A binder to this bacterial peptidyl-prolyl cis-trans isomerase has to deal with two kinds of chemistry at once. The site is a pocket of aromatic and aliphatic side chains, with charged groups of both signs close by, so nonpolar surface must be buried without stranding a charge. The binder is a nanobody, numbered sequentially along its chain rather than by an antibody scheme. All the structures are predicted, and the outcomes are computed from their interfaces, not measured.

Target sequence: MAAAPTTEKLPSGVIVEHVTQGTGAQPAADDVVKVNYRGTLPNGTEFDSSAKHGGPATFPLNRVIPCWTQGVQKMKVGGKAKLTCPAATAYGERGVGPIPPNTDLTFEVELVGIVK

Starting nanobody: EVQLVESGGGLVQPGGSLRLSCAASGFTASDYDMSWVRQAPGKGLEWVSYISSGGDTTNYADSVKGRFTISRDNSKNTLYLQMNSLRAEDTASYYCARLSLLMPSGTVWGQGTLVTVSS

In silico complex, binder last:
């Protein structure tokens, strides 16, 4: 069985860099995923993390920012990846809270499991 | 149940001040990233100010820097926006939000309070 590519660039510009390939299930867009994650601005400043919220977090993939909807579907349970999110797939021209307008983001994501 | 209720809006002359309050219930406000967002008549939502969980980080839109201050009173579970040197362009409905960054539909909004800056 051929290994998945180490780095994938999606049509939206999202880049998925697989740090550790998972061996478990691959989530679909309508799945709820359990993840550890750390989000950083281009200067490396952390703006959010699962640790900040007390441990692994769960998200329905069809309700998160488009970068995650698209990128986490490329992962398998047990995997770790670095997602590069163009601003258009994240918070766009408006930004939100700690994230300025037109800002590309980086997420380190570990896919712990699929809930359901 | 999780709720946010804003108050403190009203009519004020240019150069004046107001303090908006946002009473949180059903959760501990200091555990969450919180924000003030405004909507001017006929316009879209504009982010105004942000305070991190724990209060260590605050940020402001360029349009309000130096005039507005976000703060929190943990004993009252209440978020504040002190607005000084108000201008006509600050006229808007002001909303308090408990942010859900990765899942925007999970953001909790208050009902808003109207601020009118007029001579």
């Amino acid at each position: 069985m051929a290994a998945a590519p180490t780095t994938e660039k999606l049509p939206s510009g999202v880049i998925v860099e697989h740090v550790t390939q998972g061996t478990g299930a691959q989530p679909a867009a309508d799945d709820v995923v359990k993840v550890n994650y750390r989000g950083t601005l281009p200067n490396g400043t952390e703006f959010d993390s699962s640790a900040k919220h007390g441990g692994p977090a769960t998200f329905p993939l069809n309700r998160v920012i488009p970068c995650w909807t698209q990128g986490v579907q490329k992962m398998k349970v047990g995997g770790k990846a670095k997602l590069t999110c163009p601003a258009a797939t994240a918070y766009g021209e408006r930004g939100v809270g700690p994230i300025p307008p037109n800002t590309d983001l980086t997420f380190e994501v570990e896919l712990v499991g699929i809930v359901k | 149940e999780v709720q946010l209720v804003e108050s403190g809006g009203g009519l004020v002359q240019p150069g004046g001040s107001l303090r908006l309050s946002c009473a949180a219930s059903g959760f501990t406000a200091s555990d969450y990233d919180m924000s003030w967002v405004r909507q001017a008549p006929g316009k879209g939502l504009e982010w105004v100010s942000y305070i991190s969980s724990g209060g260590d980080t605050t940020n402001y839109a360029d349009s309000v820097k130096g005039r507005f201050t976000i703060s929190r009173d943990n004993s009252k579970n209440t978020l504040y926006l002190q607005m000084n040197s108000l201008r006509a362009e600050d006229t808007a409905s002001y909303y308090c939000a408990r942010l859900s960054l990765l899942m925007p539909s999970g953001t909790v909004w208050g009902q808003g309070t109207l601020v009118t800056v007029s001579s």

In the starting model, CDR3 reaches into the pocket, CDR2 and framework Trp47 lie against the target loop around Gly97, and CDR1 meets target Lys52. Each mutant is compared with the parent sequence, meaning the best design up to that point.

With p.Asp33Glu in place in CDR1, predicted binding is weaker than for the parent sequence. Binder Asp33 forms a salt bridge with target Lys52 while sitting near the like charge of target Asp48. Glutamate keeps the charge but carries it one methylene further out, and the complex can no longer be modelled with confidence. The extra reach may upset the balance between attraction and repulsion.

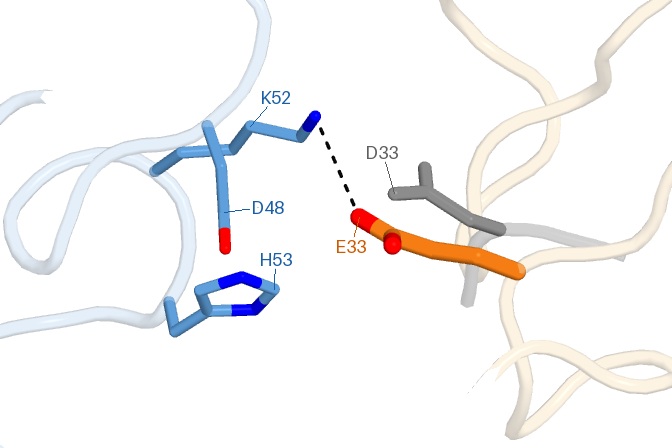
The p.Asp33Glu site with target Asp48, Lys52 and His53, showing the old side chain in gray, the new one in orange and target residues in blue. These views use one predicted model apiece and draw its polar contacts as dashes; the text counts only contacts that most of the models share.

When p.Asp33Ser/p.Leu102Gln/p.Ser105Gln is present, spanning CDR1 and CDR3, the binder's hold is predicted to loosen. Besides the Asp33 salt bridge, this alters Ser105, which hydrogen-bonds to target Arg63, and Leu102, which nestles among target Tyr37, Phe59, Ile65, Trp68 and Phe107. No reliable pose emerges. Burying a polar amide among those rings is probably costly, though the three mutations cannot be separated here.

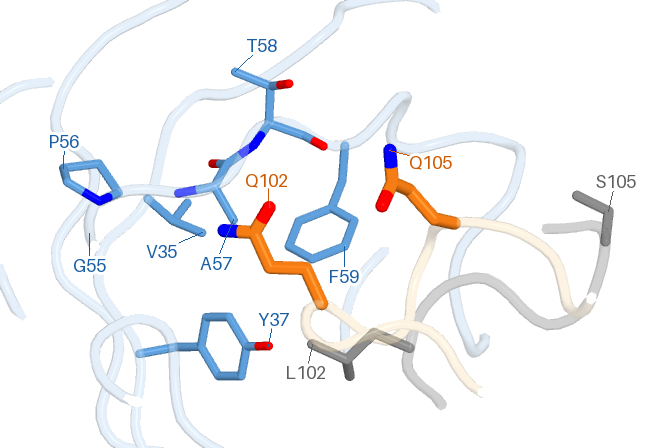
The p.Leu102Gln/p.Ser105Gln mutations laid onto the parent's pose, near target Val35, Tyr37 and Phe59.

Carrying p.Leu102Ile in CDR3, the nanobody is predicted to be a stronger binder than the parent sequence. Isoleucine keeps the aromatic contacts and the main-chain hydrogen bond with target Ile65, but its side chain now packs against Val64 instead of Ile65. Since the two residues are isomers, the gain presumably comes from shape, with the β-branch fitting the pocket more closely. This mutant becomes the parent sequence.

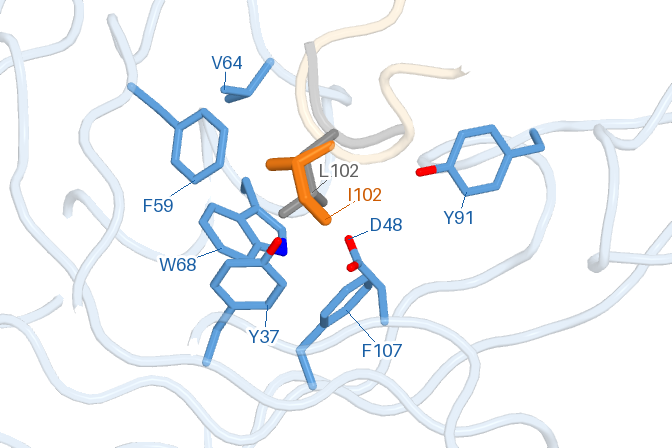
The p.Leu102Ile site with target Tyr37, Phe59, Val64, Trp68 and Phe107.

Against the target, the p.Asp31Arg/p.Thr57Gln/p.Leu101Phe form, altered in all three CDRs, is predicted to perform far better than the parent sequence. In CDR1, Asp31 had no lasting contact, whereas Arg31 lies against target His53 and makes a backbone hydrogen bond with it. Binder Tyr32 also gains contact with His53, and Asp33 is no longer close to target Asp48. In CDR3, Phe101 keeps the leucine's contacts with target Phe47, Asp48, Val96 and Pro98, along with the backbone hydrogen bond to Tyr91, and extends to Ile99. Position 57 in CDR2 has no steady partner before or after. Broader packing and relief of charge repulsion may both contribute, but no single mutation can take the credit. All three are carried forward.

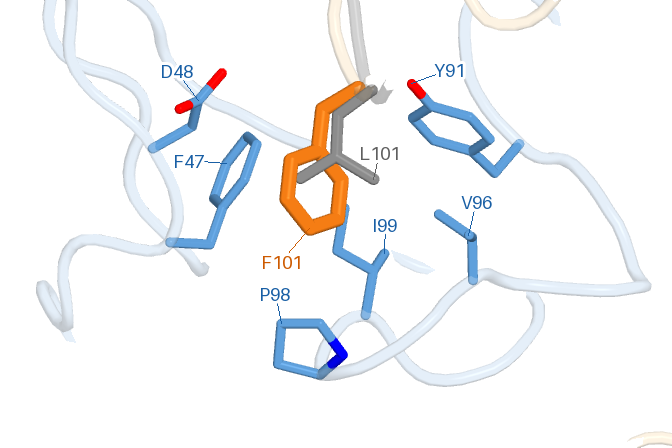
The p.Leu101Phe site with target Phe47, Asp48, Tyr91, Val96, Pro98 and Ile99.

For the modelled complex, p.Pro104Val in CDR3 is a strongly affinity-reducing change. Pro104 rests on target Ile65. Valine gives that up for packing against Arg63 and Val64 and a main-chain hydrogen bond with Arg63. Those new contacts hardly explain a loss, but the proline ring may be needed to cover Ile65 or to hold the loop in shape.

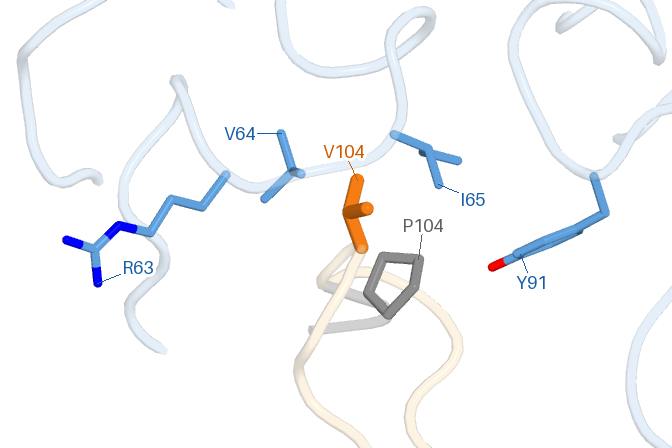
The p.Pro104Val site with target Arg63, Val64, Ile65 and Tyr91.

The predicted effect of p.Leu99Arg, also in CDR3, is sharply negative. Binder Leu99 has no persistent contact with the target, yet with arginine there the nanobody cannot be placed confidently. Lost contacts are therefore no explanation. The leucine may support the loop from within, a job ill suited to a long, charged side chain.

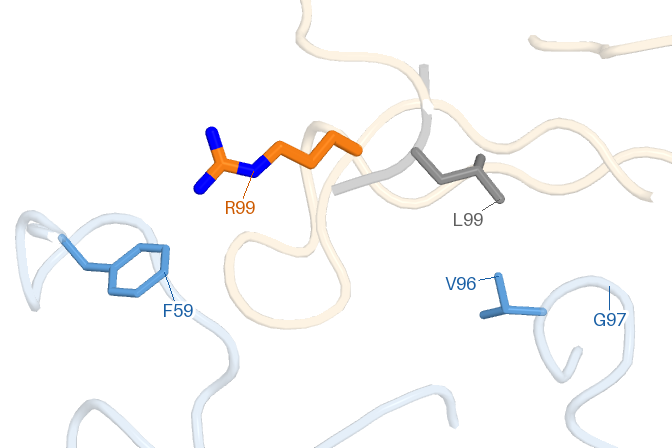
The p.Leu99Arg site with target Phe59, Val96 and Gly97.

With p.Phe101Arg/p.Ile102Asn/p.Ser105Glu in CDR3, computed binding is much weaker than for the parent sequence. The two hydrophobic residues that occupy the site become charged and polar, the serine bonded to target Arg63 becomes acidic, and the pose turns uncertain. The likeliest cost is stripping water from arginine and asparagine to set them against largely nonpolar surfaces.

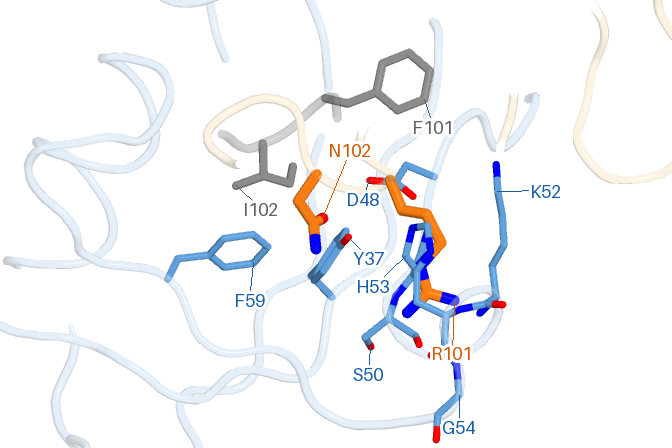
The p.Phe101Arg/p.Ile102Asn mutations laid onto the parent's pose, near target Tyr37, Asp48, Lys52 and Phe59.

Once p.Ile102Phe is present, the binder's hold is expected to loosen greatly. Isoleucine sits among target Tyr37, Phe59, Val64, Trp68 and Phe107, where another ring might seem welcome, but phenylalanine yields no dependable complex. Hydrophobicity alone does not seem to suffice, and the rigid ring is probably too large for the space.

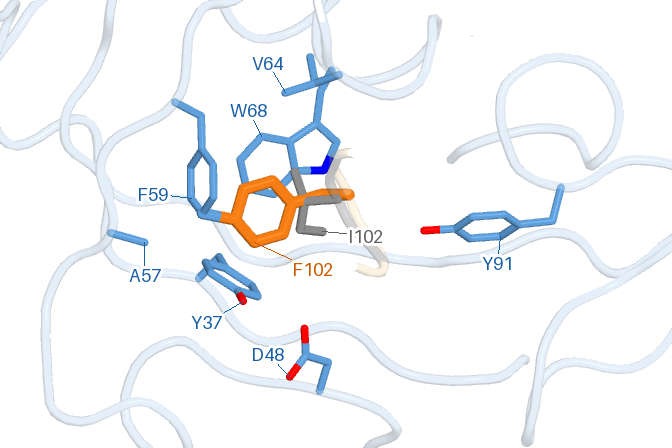
The p.Ile102Phe site with target Tyr37, Phe59, Val64 and Trp68.

Carrying p.Arg31Ile/p.Tyr50His/p.Ile102Met, the nanobody is predicted to be a far weaker binder than the parent sequence. This disturbs Arg31 on target His53, CDR2 Tyr50 on target Gly97 and Pro98, and Ile102 in the pocket. Histidine is smaller than tyrosine and methionine more flexible than isoleucine, so either could pack less well, but without a trustworthy pose the loss cannot be apportioned.

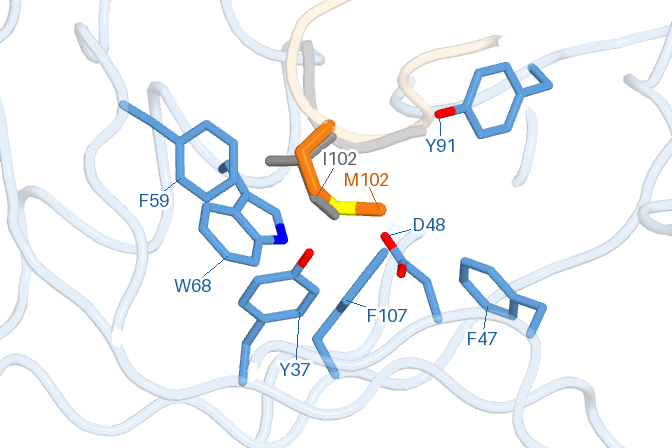
The p.Ile102Met site with target Tyr37, Phe59, Trp68 and Phe107.

The p.Arg31His/p.Ser100Gly/p.Ile102Leu form is computed to perform far worse than the parent sequence. Again the binding mode is unresolved. Leucine occupied the pocket in the starting design, so its return seems unlikely to be the whole cause. Histidine may fail to reproduce the arginine's fit against target His53, and although CDR3 Ser100 has no steady contact, glycine there could slacken the loop.

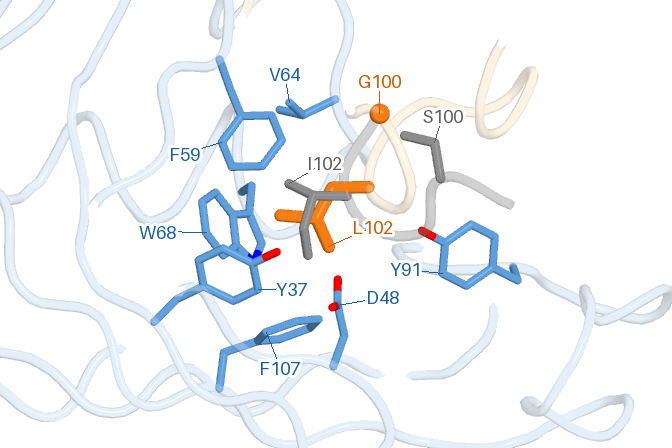
The p.Ser100Gly/p.Ile102Leu mutations with target Tyr37, Phe59, Val64 and Trp68.

In the complex, p.Arg31Gly in CDR1 is predicted to be a strongly affinity-reducing change. The backbone hydrogen bond to target His53 survives, but the packing against it goes with the side chain. This isolates position 31 and suggests that the arginine side chain itself matters, although glycine's added flexibility could also contribute.

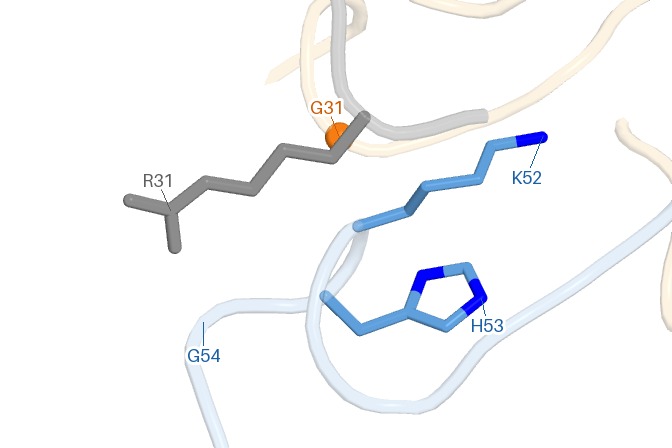
The p.Arg31Gly site with target Lys52, His53 and Gly54.

The computed effect of p.Arg31Lys/p.Tyr32Glu/p.Phe101Leu on binding is strongly negative. Lys31 makes no lasting contact, and Glu32 only grazes target His53, on which the tyrosine had rested. Leu101 retains the bond to Tyr91 and most of the packing but loses Asp48, while binder Trp47 picks up target Gly97. The weakened grip on His53 hints that it prefers flat guanidinium and aromatic groups, though the smaller residue at 101 may share the blame.

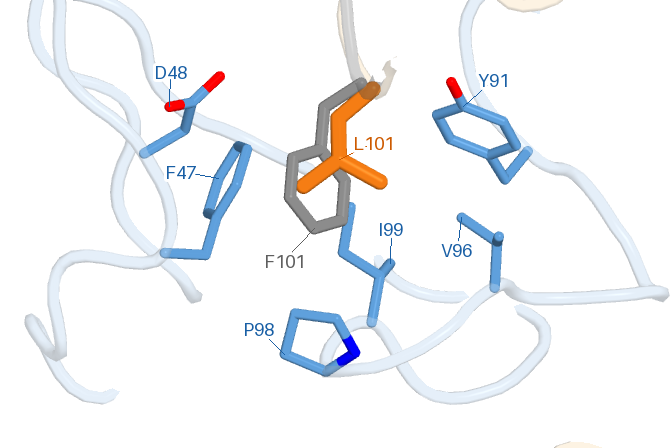
The p.Phe101Leu site with target Phe47, Asp48, Val96, Pro98 and Ile99.

With p.Arg31Lys/p.Ser53Arg/p.Ile102Met in place, predicted binding is far weaker than for the parent sequence. The side chains serving His53 and the pocket are both replaced, and CDR2 Ser53, which just brushes target Lys52, becomes positively charged. No convincing pose results. Repulsion from Lys52 is plausible, but so is either of the other causes.

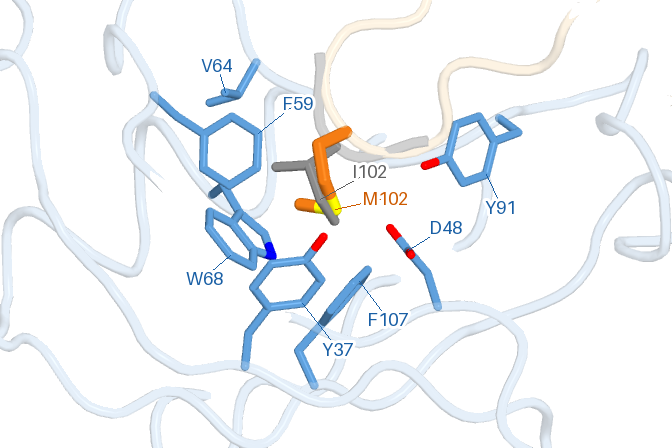
The p.Ile102Met site with target Tyr37, Phe59, Val64, Trp68 and Tyr91.

Provided p.Ser53Asn is present in CDR2, the binder's hold is predicted to tighten. Where serine made only glancing contact with target Lys52, asparagine packs against it. A somewhat longer, neutral side chain apparently closes the gap without bringing a like charge to the lysine. This mutant is the new parent sequence.

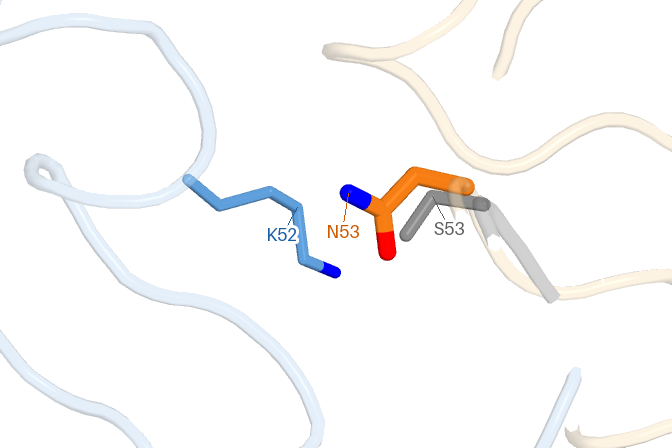
The p.Ser53Asn site with target Lys52.

Carrying p.Thr58Ile/p.Met103Gln/p.Ser105Glu, the nanobody is predicted to bind much like the parent sequence. Position 58 in CDR2 stays out of steady contact. In CDR3, Gln103 keeps the methionine's contacts with target Phe59 and Pro60 but loses Arg63. Glu105 forms a salt bridge with that arginine, which Ser105 by now scarcely reaches. The changes may cancel, or the ion pair may gain little over hydration. None is kept.

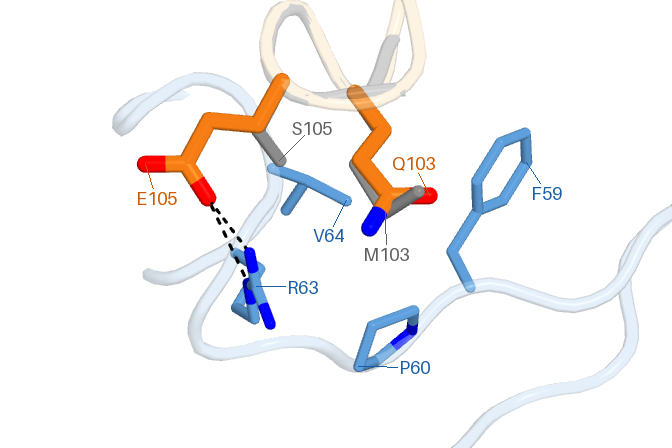
The p.Met103Gln/p.Ser105Glu mutations with target Phe59, Pro60, Arg63 and Val64.

The p.Gly54Ser form, changed in CDR2, performs on a par with the parent sequence in the prediction. Neither residue engages the target consistently, and the loop seems to accept a small side chain without profiting from it. Glycine stays.

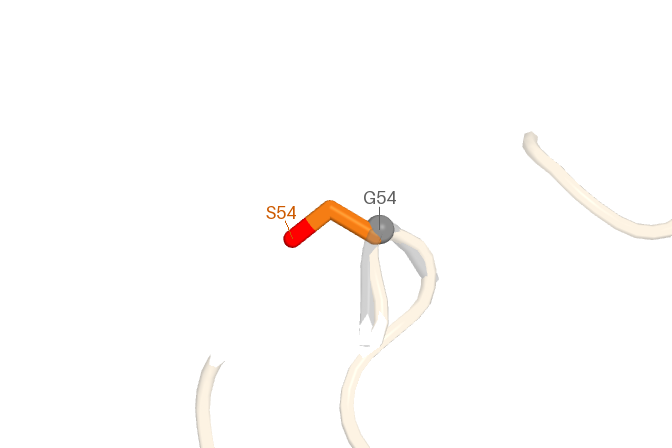
The p.Gly54Ser site, with no target residue near enough to be drawn.

For the modelled complex, p.Ile102Gln in CDR3 is a severely affinity-reducing change. The nonpolar contacts with the pocket give way to an undefined pose. With glutamine now tested alone, the inference is firmer that these aromatic walls cannot repay an amide for the hydrogen bonds it loses to water.

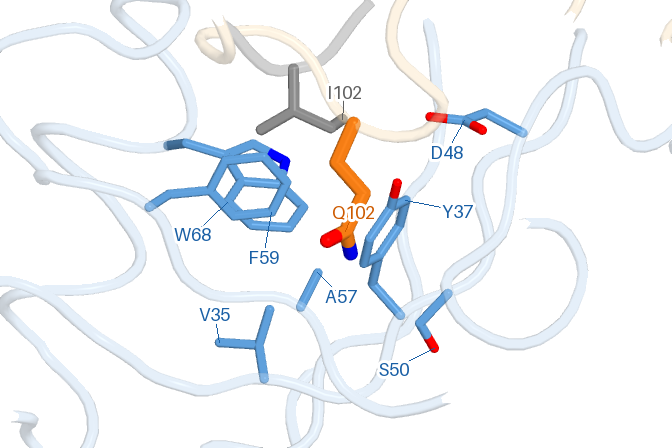
The p.Ile102Gln mutation laid onto the parent's pose, near target Tyr37, Phe59 and Trp68.

The predicted effect of p.Thr28Pro/p.Ser30Ala/p.Met103Gln on binding is neutral. The two CDR1 positions have no steady target contact in either form, and Gln103 this time matches methionine in touching target Phe59, Pro60 and Arg63. Position 103 appears to lie on the rim, where a long side chain can pack while its polar tip stays solvated. The parent sequence is retained.

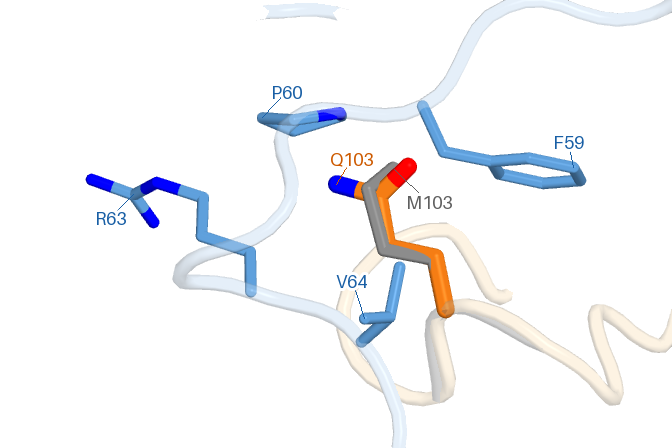
The p.Met103Gln site with target Phe59, Pro60, Arg63 and Val64.

With p.Tyr50Phe in CDR2, computed binding is weaker than for the parent sequence. The ring still meets target Pro98 but loses Gly97, and new packing between binder Phe101 and target Tyr91 does not compensate. Only a hydroxyl has been removed, so it presumably extends or positions the ring's contact with this loop. Tyrosine stays.

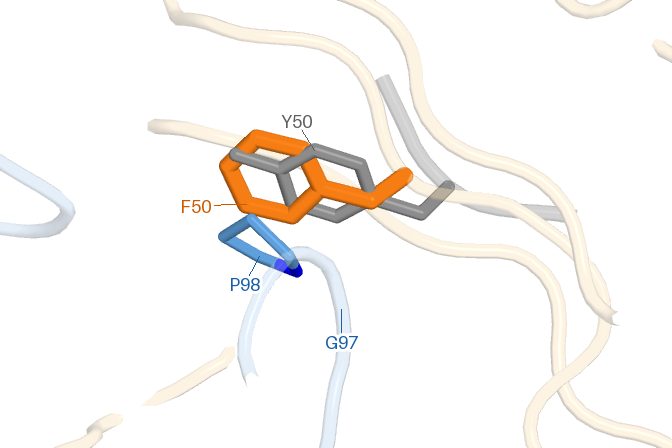
The p.Tyr50Phe site with target Gly97 and Pro98.

The best design overall is thus p.Asp31Arg/p.Ser53Asn/p.Thr57Gln/p.Leu101Phe/p.Leu102Ile. Its interface is confidently modelled, and it is predicted to bind far better than the starting nanobody.

Final sequence: EVQLVESGGGLVQPGGSLRLSCAASGFTASRYDMSWVRQAPGKGLEWVSYISNGGDQTNYADSVKGRFTISRDNSKNTLYLQMNSLRAEDTASYYCARLSFIMPSGTVWGQGTLVTVSS

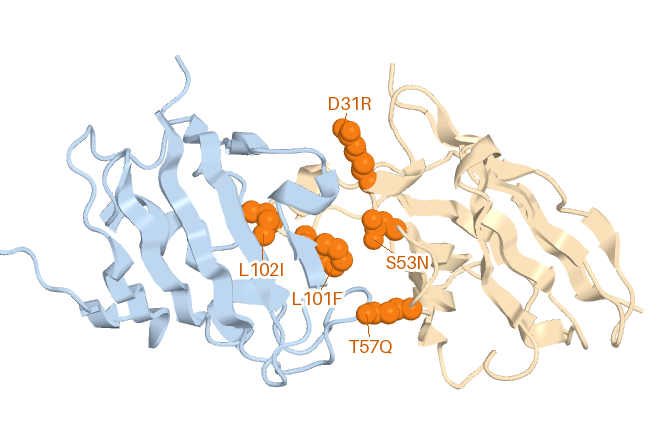
The whole final complex, with the target in pale blue, the binder in pale orange and the side chains that differ from the start as orange spheres.

The predictions favor a binder anchored by two hydrophobic CDR3 residues, each with a backbone hydrogen bond to the target. Position 102 needs a compact, branched aliphatic side chain, preferably isoleucine, for the pocket formed by target Tyr37, Phe59, Val64, Trp68 and Phe107. Position 101 needs a broad nonpolar one to span target Phe47 and the Val96 to Ile99 loop, and phenylalanine serves in the best design, though it was never tested alone. Around them, the models favor binder Pro104 on target Ile65, Tyr50 on Gly97 and Pro98, Arg31 and Tyr32 on His53, and Asp33 and Asn53 at Lys52. Position 103 accepts methionine or glutamine, and a salt bridge from position 105 brings no evident gain. The changes to avoid are an amide or an aromatic ring at 102, a longer acid at 33, arginine at 99, and loss of the Arg31 side chain, the Tyr50 hydroxyl or the Pro104 ring.